# Tuning a nanobody against a bacterial transcriptional regulator

The target is a bacterial transcriptional regulator, possibly just one domain of it.

Target: MDAVLIAKERTSLSEDAFYEIVVWQVPSPVPGSGHRFKYRLALVVRGECVLRYDNERGKGDHRHIGEREEPFAFTTLEALLTAFERDMERMLA

Starting nanobody, numbered sequentially along the chain: QVQLQESGGGLVQAGGSLRLSCAASGRIFDDNISGWYRQAPGKERELVATILRPGLIVYADSVRGRFTIARDNAKNTVYLQMNSLNPEDTAVYYCNALPWPEGYGDPEIYWGQGTQVTVSS

In silico complex, binder last:
Amino acid sequence: MDAVLIAKERTSLSEDAFYEIVVWQVPSPVPGSGHRFKYRLALVVRGECVLRYDNERGKGDHRHIGEREEPFAFTTLEALLTAFERDMERMLA
Amino acid sequence: QVQLQESGGGLVQAGGSLRLSCAASGRIFDDNISGWYRQAPGKERELVATILRPGLIVYADSVRGRFTIARDNAKNTVYLQMNSLNPEDTAVYYCNALPWPEGYGDPEIYWGQGTQVTVSS
Repeated sequence: MDAVLIAKERTSLSEDAFYEIVVWQVPSPVPGSGHRFKYRLALVVRGECVLRYDNERGKGDHRHIGEREEPFAFTTLEALLTAFERDMERMLA
Repeated sequence: QVQLQESGGGLVQAGGSLRLSCAASGRIFDDNISGWYRQAPGKERELVATILRPGLIVYADSVRGRFTIARDNAKNTVYLQMNSLNPEDTAVYYCNALPWPEGYGDPEIYWGQGTQVTVSS
């Protein structure tokens, strides 16, 4: 089984803000996660990553909101994307 | 067990257009993630376009502005409209779908068998 790139996107939201989405389905469960989706979702505002959902580097599913880092309960990729979008709306309001 | 079948490939001159179709034998597309990939000889398979959900579609940079992915749930079909084709678009094109698993988790990806697109100069 080869890794499959599901999404790779960088979208400008304004002059000072953009988001990035990278999602793979990998052959084996991601270290620290109980599933095979490997992801990095980030919102960058004025050159700073202010919101990030990721499970890379063995830490399991977690998110960074400003300076806070906390576990995130993964269920489906759709739920992950919805949570990320909701948090982006809050950060940009 | 659901099967995916691509059609609409063929030979086309540079600057031309083709529309690929991916028909499913059962209901699989609905709100599930689906996409198009391509593989040229001697190269790794690469992402062309993905519908992550309604209103969130991702394209590879090399096709952005030229290709459009669309889904018709009534026909149980996903399409790839390819405009302004160039020889570097020559490849076997595959569609896929990631159906929601019961109880959440890792869906198995369903793949089509591929359709050849050849763009001559």

All structures and binding changes here are computational predictions rather than experimental observations.

## 1. Pro101Lys and Pro107Gly

As a result of Pro101Lys and Pro107Gly in CDR3, predicted affinity rises. Neither residue at 101 makes a steady contact in this comparison. Gly107 keeps the backbone hydrogen bond to target Gln25 but gives up proline's packing on target Phe37. Removing the prolines may let the loop settle more comfortably. This mutant becomes the parent, the design carried forward until another surpasses it.

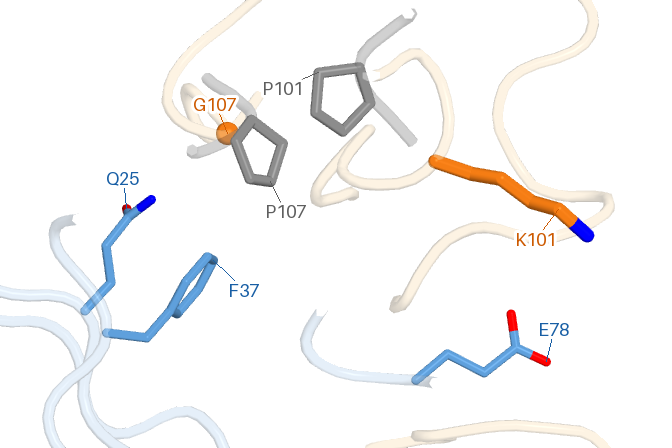
Pro107Gly and Pro101Lys near target Gln25, Phe37 and Glu78, with old side chains gray, new ones orange and target residues blue. The close-ups each come from a single predicted structure, whose polar contacts are dashed; the description keeps to bonds found in a majority of the models.

## 2. Gly55Asn and Ile57Leu

When introduced into CDR2, Gly55Asn and Ile57Leu improve predicted binding. Neither position steadily touches the target before or after, but binder Arg53 gains packing on target Leu81, so the benefit may be indirect. Both are carried forward.

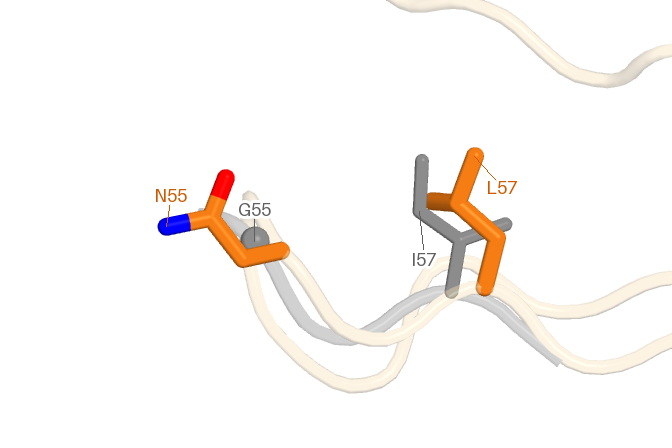
Gly55Asn and Ile57Leu, with no target residue near enough to draw.

## 3. Arg53Thr, Val58Ala and Trp100Pro

In this model, Arg53Thr and Val58Ala in CDR2, with Trp100Pro in CDR3, appear to leave the nanobody better at binding. Thr53 still packs on target Leu81, but replaces a salt bridge to Glu85 with a hydrogen bond and loses the bond to Thr82. Ala58 retains only target Glu9, while Pro100 abandons tryptophan's packing on target Thr76, Leu77 and Glu78.

Binder Ile33 now engages target Glu78, and binder Leu52 reaches target Ile21. Smaller side chains may allow these neighbors to seat better. This mutant is the new parent.

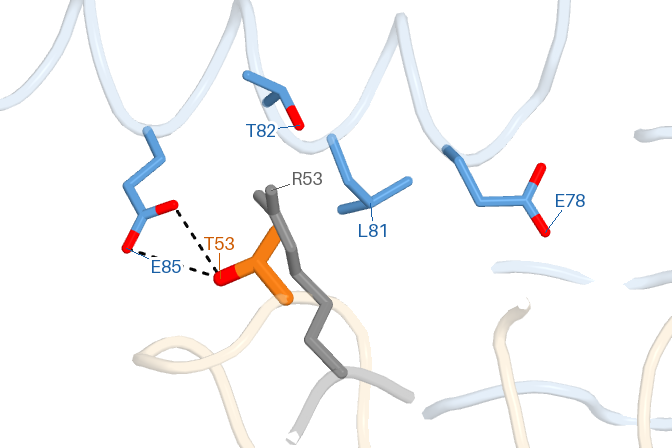
Arg53Thr beside target Glu78, Leu81, Thr82 and Glu85.

## 4. Asn55His and Ala58Lys

Should CDR2 carry Asn55His and Ala58Lys, affinity is predicted to fall sharply. His55 makes no steady contact, whereas Lys58 adds a salt bridge to target Glu9 and a hydrogen bond to Tyr19. However, binder Ile33 and Leu52 lose their newly gained contacts, suggesting that an attractive charge pair can come at the expense of overall fit. The parent stays.

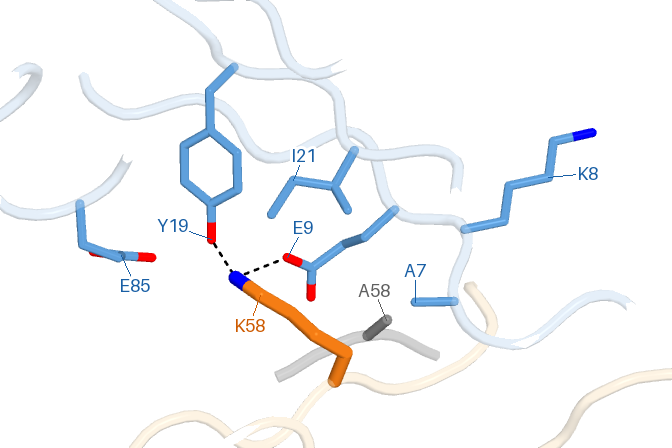
Ala58Lys near target Glu9, Tyr19 and Ile21.

## 5. Ile33Asp, Asp106Glu and Ile109Ala

The modeled complex suggests that Ile33Asp in CDR1, with Asp106Glu and Ile109Ala in CDR3, greatly loosens binding. The mutant cannot be docked reliably, so its contacts are unknown. Aspartate would put a negative charge where Ile33 meets target Leu77 and Glu78, and alanine would shorten the side chain covering target Val4 and Gln25. The parent is retained.

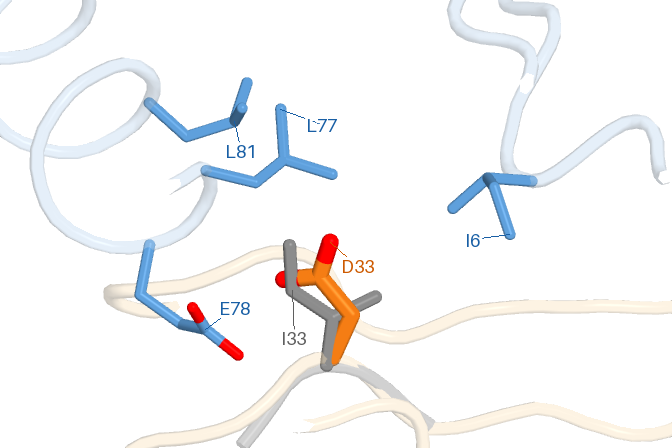
Ile33Asp laid onto the parent's pose, near target Ile6, Leu77, Glu78 and Leu81.

## 6. Leu52Trp, Gly105Trp and Asp106Glu

As a result of Leu52Trp in CDR2, with Gly105Trp and Asp106Glu in CDR3, much predicted affinity is lost. Trp52 keeps leucine's contacts and adds target Val23 and Leu77, while Trp105 packs on target Phe37. Yet Glu106 loses aspartate's hydrogen bonds to target Gln25 and Arg36, and binder Thr53 and Gly107 lose theirs too. The added bulk may displace both loops. None is kept.

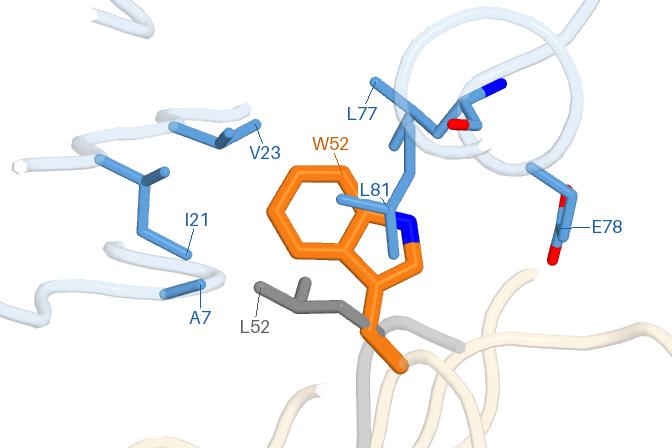
Leu52Trp among target Ala7, Ile21, Val23, Leu77 and Leu81.

## 7. Leu56Lys and Tyr59Leu

When introduced into CDR2, Leu56Lys and Tyr59Leu impair predicted binding. Lys56 exchanges packing on target Tyr19 and Ile21 for a salt bridge to Glu9 and a hydrogen bond to Tyr19. Position 59 loses its backbone hydrogen bond to target Glu9. The polar gains apparently do not repay these losses, and the parent stands.

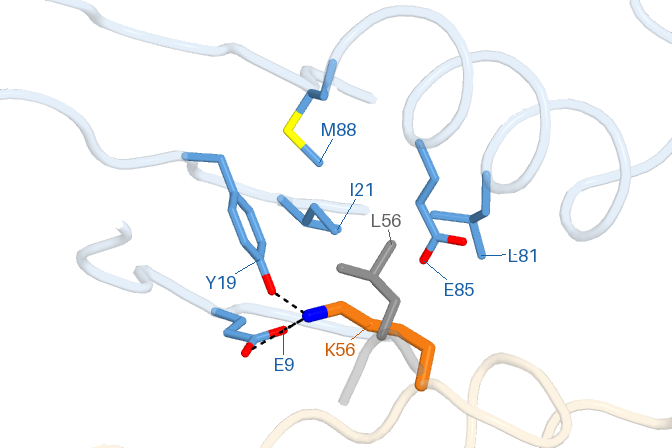
Leu56Lys near target Glu9, Tyr19 and Ile21.

## 8. Tyr104Asn and Asp106Asn

In this model, Tyr104Asn and Asp106Asn in CDR3 appear to leave binding about the same. Asn104 keeps target His35, loses Phe74 and gains a backbone hydrogen bond with Arg36. Asn106 still hydrogen-bonds to target Arg36, so a negative charge seems unnecessary here. The parent is unchanged.

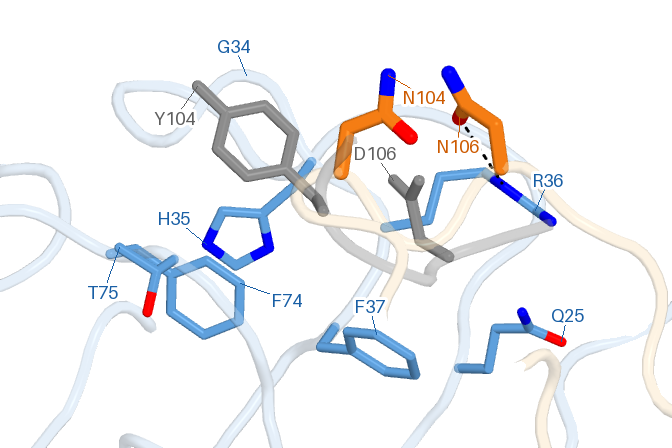
Tyr104Asn and Asp106Asn near target His35, Arg36 and Phe74.

## 9. Leu56Phe, Asp106Pro and Glu108Ser

Should the binder carry Leu56Phe in CDR2, with Asp106Pro and Glu108Ser in CDR3, its affinity is expected to fall. Phe56 extends leucine's packing to target Leu81, Phe84, Glu85 and Met88. Pro106, which has no backbone NH, loses aspartate's hydrogen bonds, and Ser108 leaves target Met1. Binder Ile33, Thr53 and Gly107 also lose hydrogen bonds, perhaps outweighing the extra packing. The mutant is dropped.

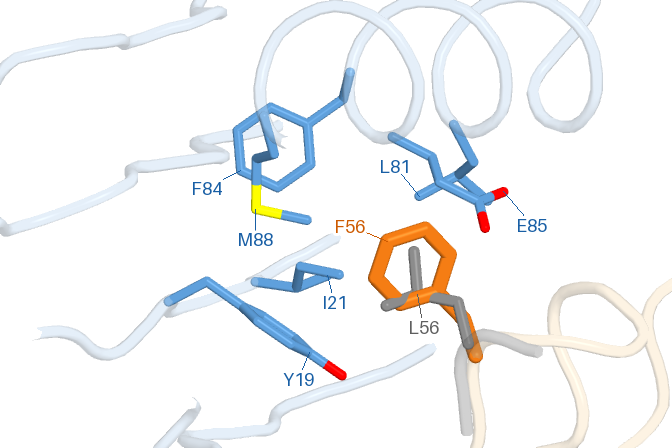
Leu56Phe against target Tyr19, Ile21, Leu81, Phe84, Glu85 and Met88.

## 10. Ile33Tyr and Lys101Asn

The modeled complex suggests that Ile33Tyr in CDR1 and Lys101Asn in CDR3 loosen binding. Tyr33 packs on target Ile6 instead of the helix residues Leu77 and Glu78. Asn101 loses the packing on target Glu78 that lysine makes in the current parent. A weaker hold on this helix is a plausible cause, and neither is kept.

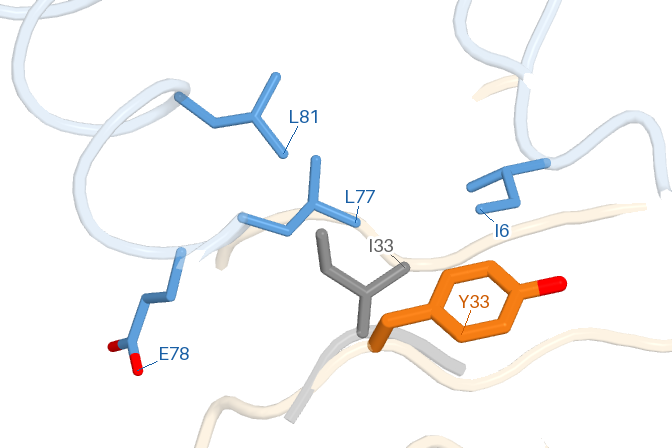
Ile33Tyr near target Ile6, Leu77 and Glu78.

## 11. Ile33Val, Leu56Phe and Asp106Pro

As a result of Ile33Val (CDR1), Leu56Phe (CDR2) and Asp106Pro (CDR3), predicted affinity declines. The shorter Val33 keeps target Leu77 but loses Glu78. Phe56 again packs broadly, while Pro106 makes no steady contact. The shared pair thus fares poorly even with binder Glu108 intact, although its members remain unseparated. The parent stays.

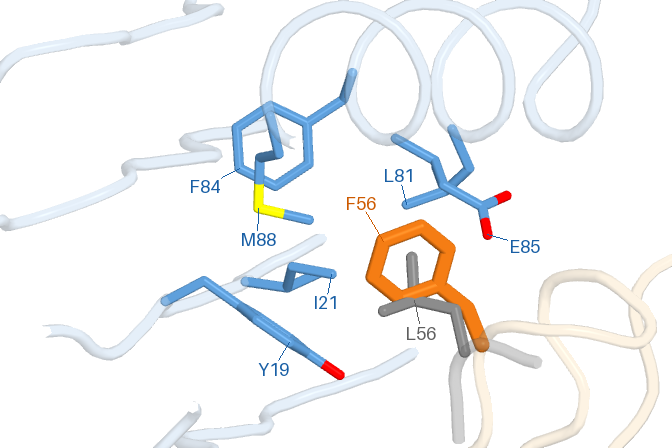
Leu56Phe beside target Tyr19, Ile21, Phe84 and Met88.

## 12. Ile33Gln and Leu57Tyr

When introduced together, Ile33Gln in CDR1 and Leu57Tyr in CDR2 impair predicted binding. Gln33 holds target Leu77 but not Glu78, and Tyr57, like leucine, only grazes the target. Binder Asp31 also approaches target Glu78, which may add repulsion. The parent is retained.

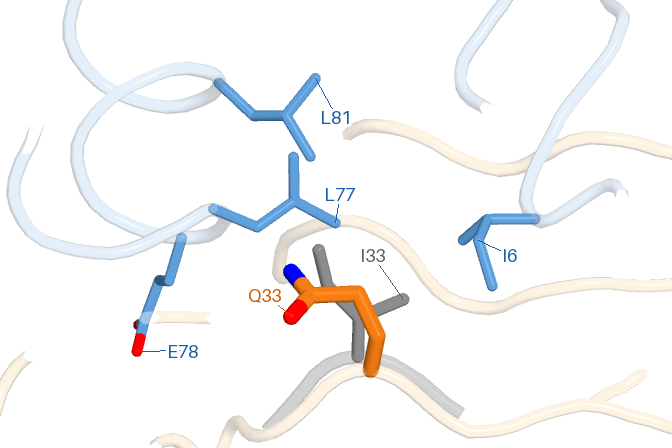
Ile33Gln near target Leu77, Glu78 and Leu81.

## 13. Ile33Tyr and Ala58Tyr

In this model, Ile33Tyr in CDR1 and Ala58Tyr in CDR2 appear to leave the nanobody worse at binding. Tyr33 again shifts to target Ile6. Tyr58 adds packing on target Ala7, Ile21 and Leu81 and a hydrogen bond to Glu85. However, binder Tyr37, Thr50 and Leu52 lose packing along the target strand from Val4 to Ala7, suggesting that the rings disturb the fit. Both are discarded.

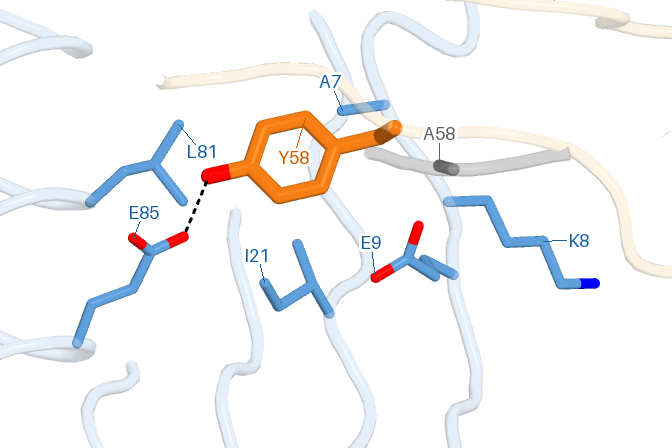
Ala58Tyr among target Ala7, Glu9, Ile21, Leu81 and Glu85.

## 14. Asp31Tyr and Tyr104Leu

Should the binder carry Asp31Tyr in CDR1 and Tyr104Leu in CDR3, its predicted affinity holds roughly steady. Position 31 loses only a glancing contact, but Leu104 leaves target His35 and Phe74, and binder Ile33 loses target Glu78. The contacts do not explain why this costs so little. The parent remains.

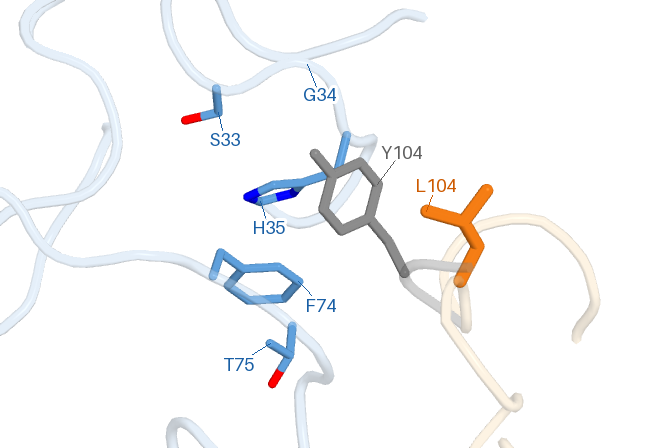
Tyr104Leu near target His35 and Phe74.

## 15. Phe29Val and Asp106Ala

The modeled complex suggests that Phe29Val in CDR1 and Asp106Ala in CDR3 leave binding essentially unchanged. Position 29 has no steady contact either way. Ala106 only brushes target Arg36, and binder Ile33 and Gly107 lose backbone hydrogen bonds. These bonds therefore seem dispensable here, so their loss alone is a poor explanation for earlier declines. The parent stays.

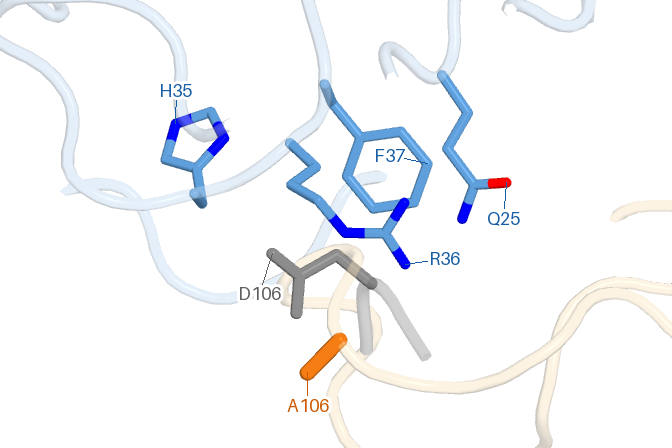
Asp106Ala near target Gln25, Arg36 and Phe37.

## 16. Thr50Leu, Leu98His and Glu108Gln

As a result of Thr50Leu in CDR2, with Leu98His and Glu108Gln in CDR3, predicted affinity drops steeply. Leu50 lacks the hydroxyl that bonds to the backbone of target Ile6. His98 moves from target Phe37 to Ile6, and Gln108 leaves target Met1. Framework Tyr37 and Leu47 also lose packing on the target strand, whose disruption may explain the large loss. None is kept.

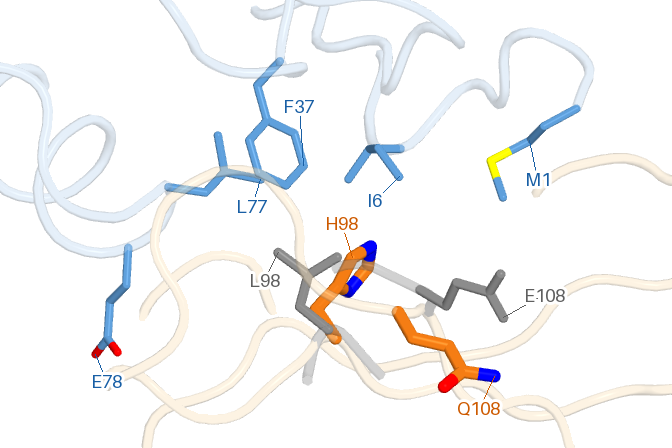
Leu98His and Glu108Gln near target Met1, Ile6 and Phe37.

## 17. Leu56Ser and Ile109Leu

When introduced together, Leu56Ser in CDR2 and Ile109Leu in CDR3 severely impair predicted binding. The small, polar Ser56 loses target Tyr19 and Ile21, and binder Leu52 also loses that isoleucine. Leu109 keeps target Val4 but trades Gln25 for Ile6. Lost hydrophobic burial is a likely contributor, and a new salt bridge from binder Asp106 to target Arg36 does not compensate. The parent stands.

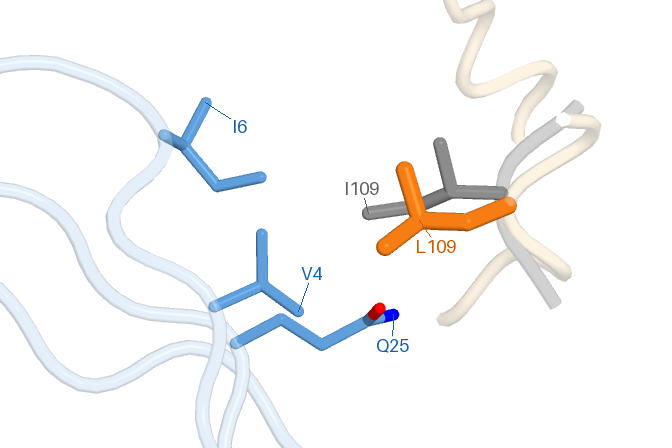
Ile109Leu near target Val4, Ile6 and Gln25.

## 18. Asn55Gly, Leu98Gln and Tyr104Trp

In this model, Asn55Gly in CDR2, with Leu98Gln and Tyr104Trp in CDR3, appears to weaken binding. Position 55 still grazes target Glu85, and Trp104 preserves tyrosine's contacts. Gln98 keeps target Phe37 and adds a hydrogen bond to Gln25. The contacts offer no clear explanation, though burying a polar amide could be costly. The mutant is set aside.

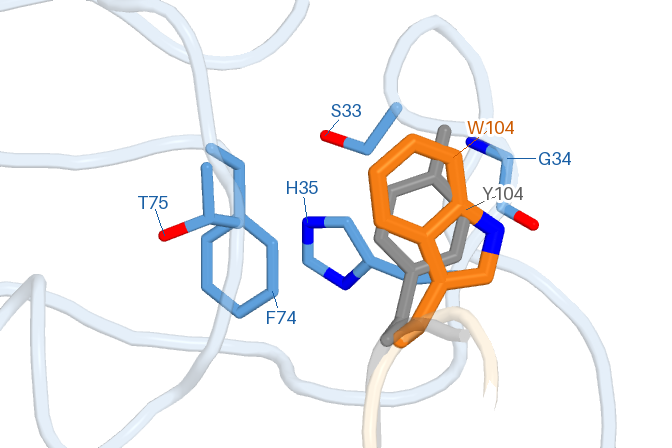
Tyr104Trp beside target His35 and Phe74.

## 19. Ile33Tyr and Leu52Ile

Should the binder carry Ile33Tyr in CDR1 and Leu52Ile in CDR2, its affinity is expected to fall. Tyr33 once more moves to target Ile6. Ile52 keeps target Leu81 but exchanges Ala7 and Ile21 for Leu77 and Glu78, so shape may matter as well as hydrophobicity. The parent is retained.

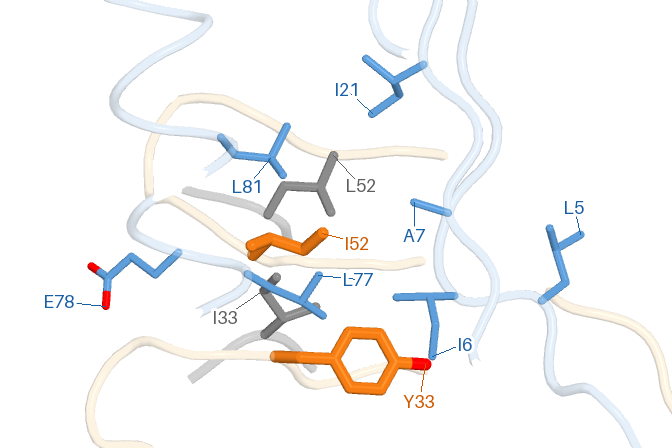
Leu52Ile and Ile33Tyr among target Ile6, Ala7, Ile21, Leu77 and Leu81.

## What this target wants from a binder

The best design is mutant 3, predicted to bind far better than the starting nanobody. It carries Arg53Thr, Gly55Asn, Ile57Leu, Val58Ala, Trp100Pro, Pro101Lys and Pro107Gly.

Final sequence: QVQLQESGGGLVQAGGSLRLSCAASGRIFDDNISGWYRQAPGKERELVATILTPNLLAYADSVRGRFTIARDNAKNTVYLQMNSLNPEDTAVYYCNALPPKEGYGDGEIYWGQGTQVTVSS

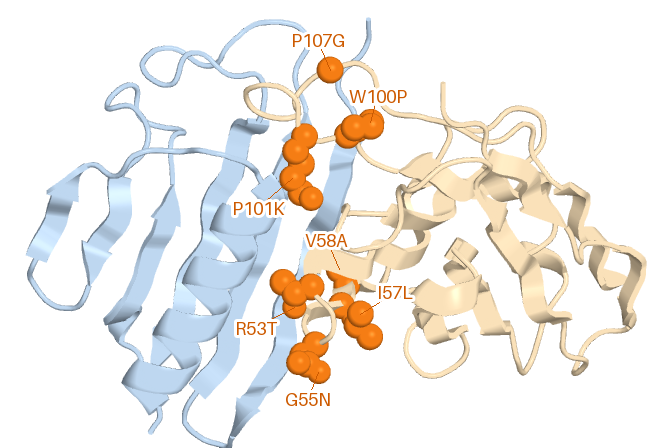
The final complex, with the target pale blue, the binder pale orange and side chains that differ from the start as orange spheres.

Because substitutions always come in groups, individual preferences are inferences. The predictions favor preserving the hold on the target strand from Val4 to Glu9. Binder Tyr37 and Thr50 hydrogen-bond to its backbone, Leu47, Ile109 and Trp111 pack against it, and Arg64 pairs with target Glu9.

They also favor medium-sized aliphatic side chains: Ile33 on target Leu77 and Glu78, Leu52 on target Ala7, Ile21 and Leu81, Leu56 on target Tyr19 and Ile21, and Leu98 on target Phe37. Compact Thr53 and Ala58 suit CDR2. Binder position 104 is more tolerant, and 106 accepts asparagine or alanine, although every mutant with glutamate or proline there fares worse.

The predictions argue against polar replacements for the aliphatic residues, larger rings at 33, 52, 56 or 58, and lysines reaching for target Glu9. Added contacts seem to be worth little when they unseat the surrounding packing.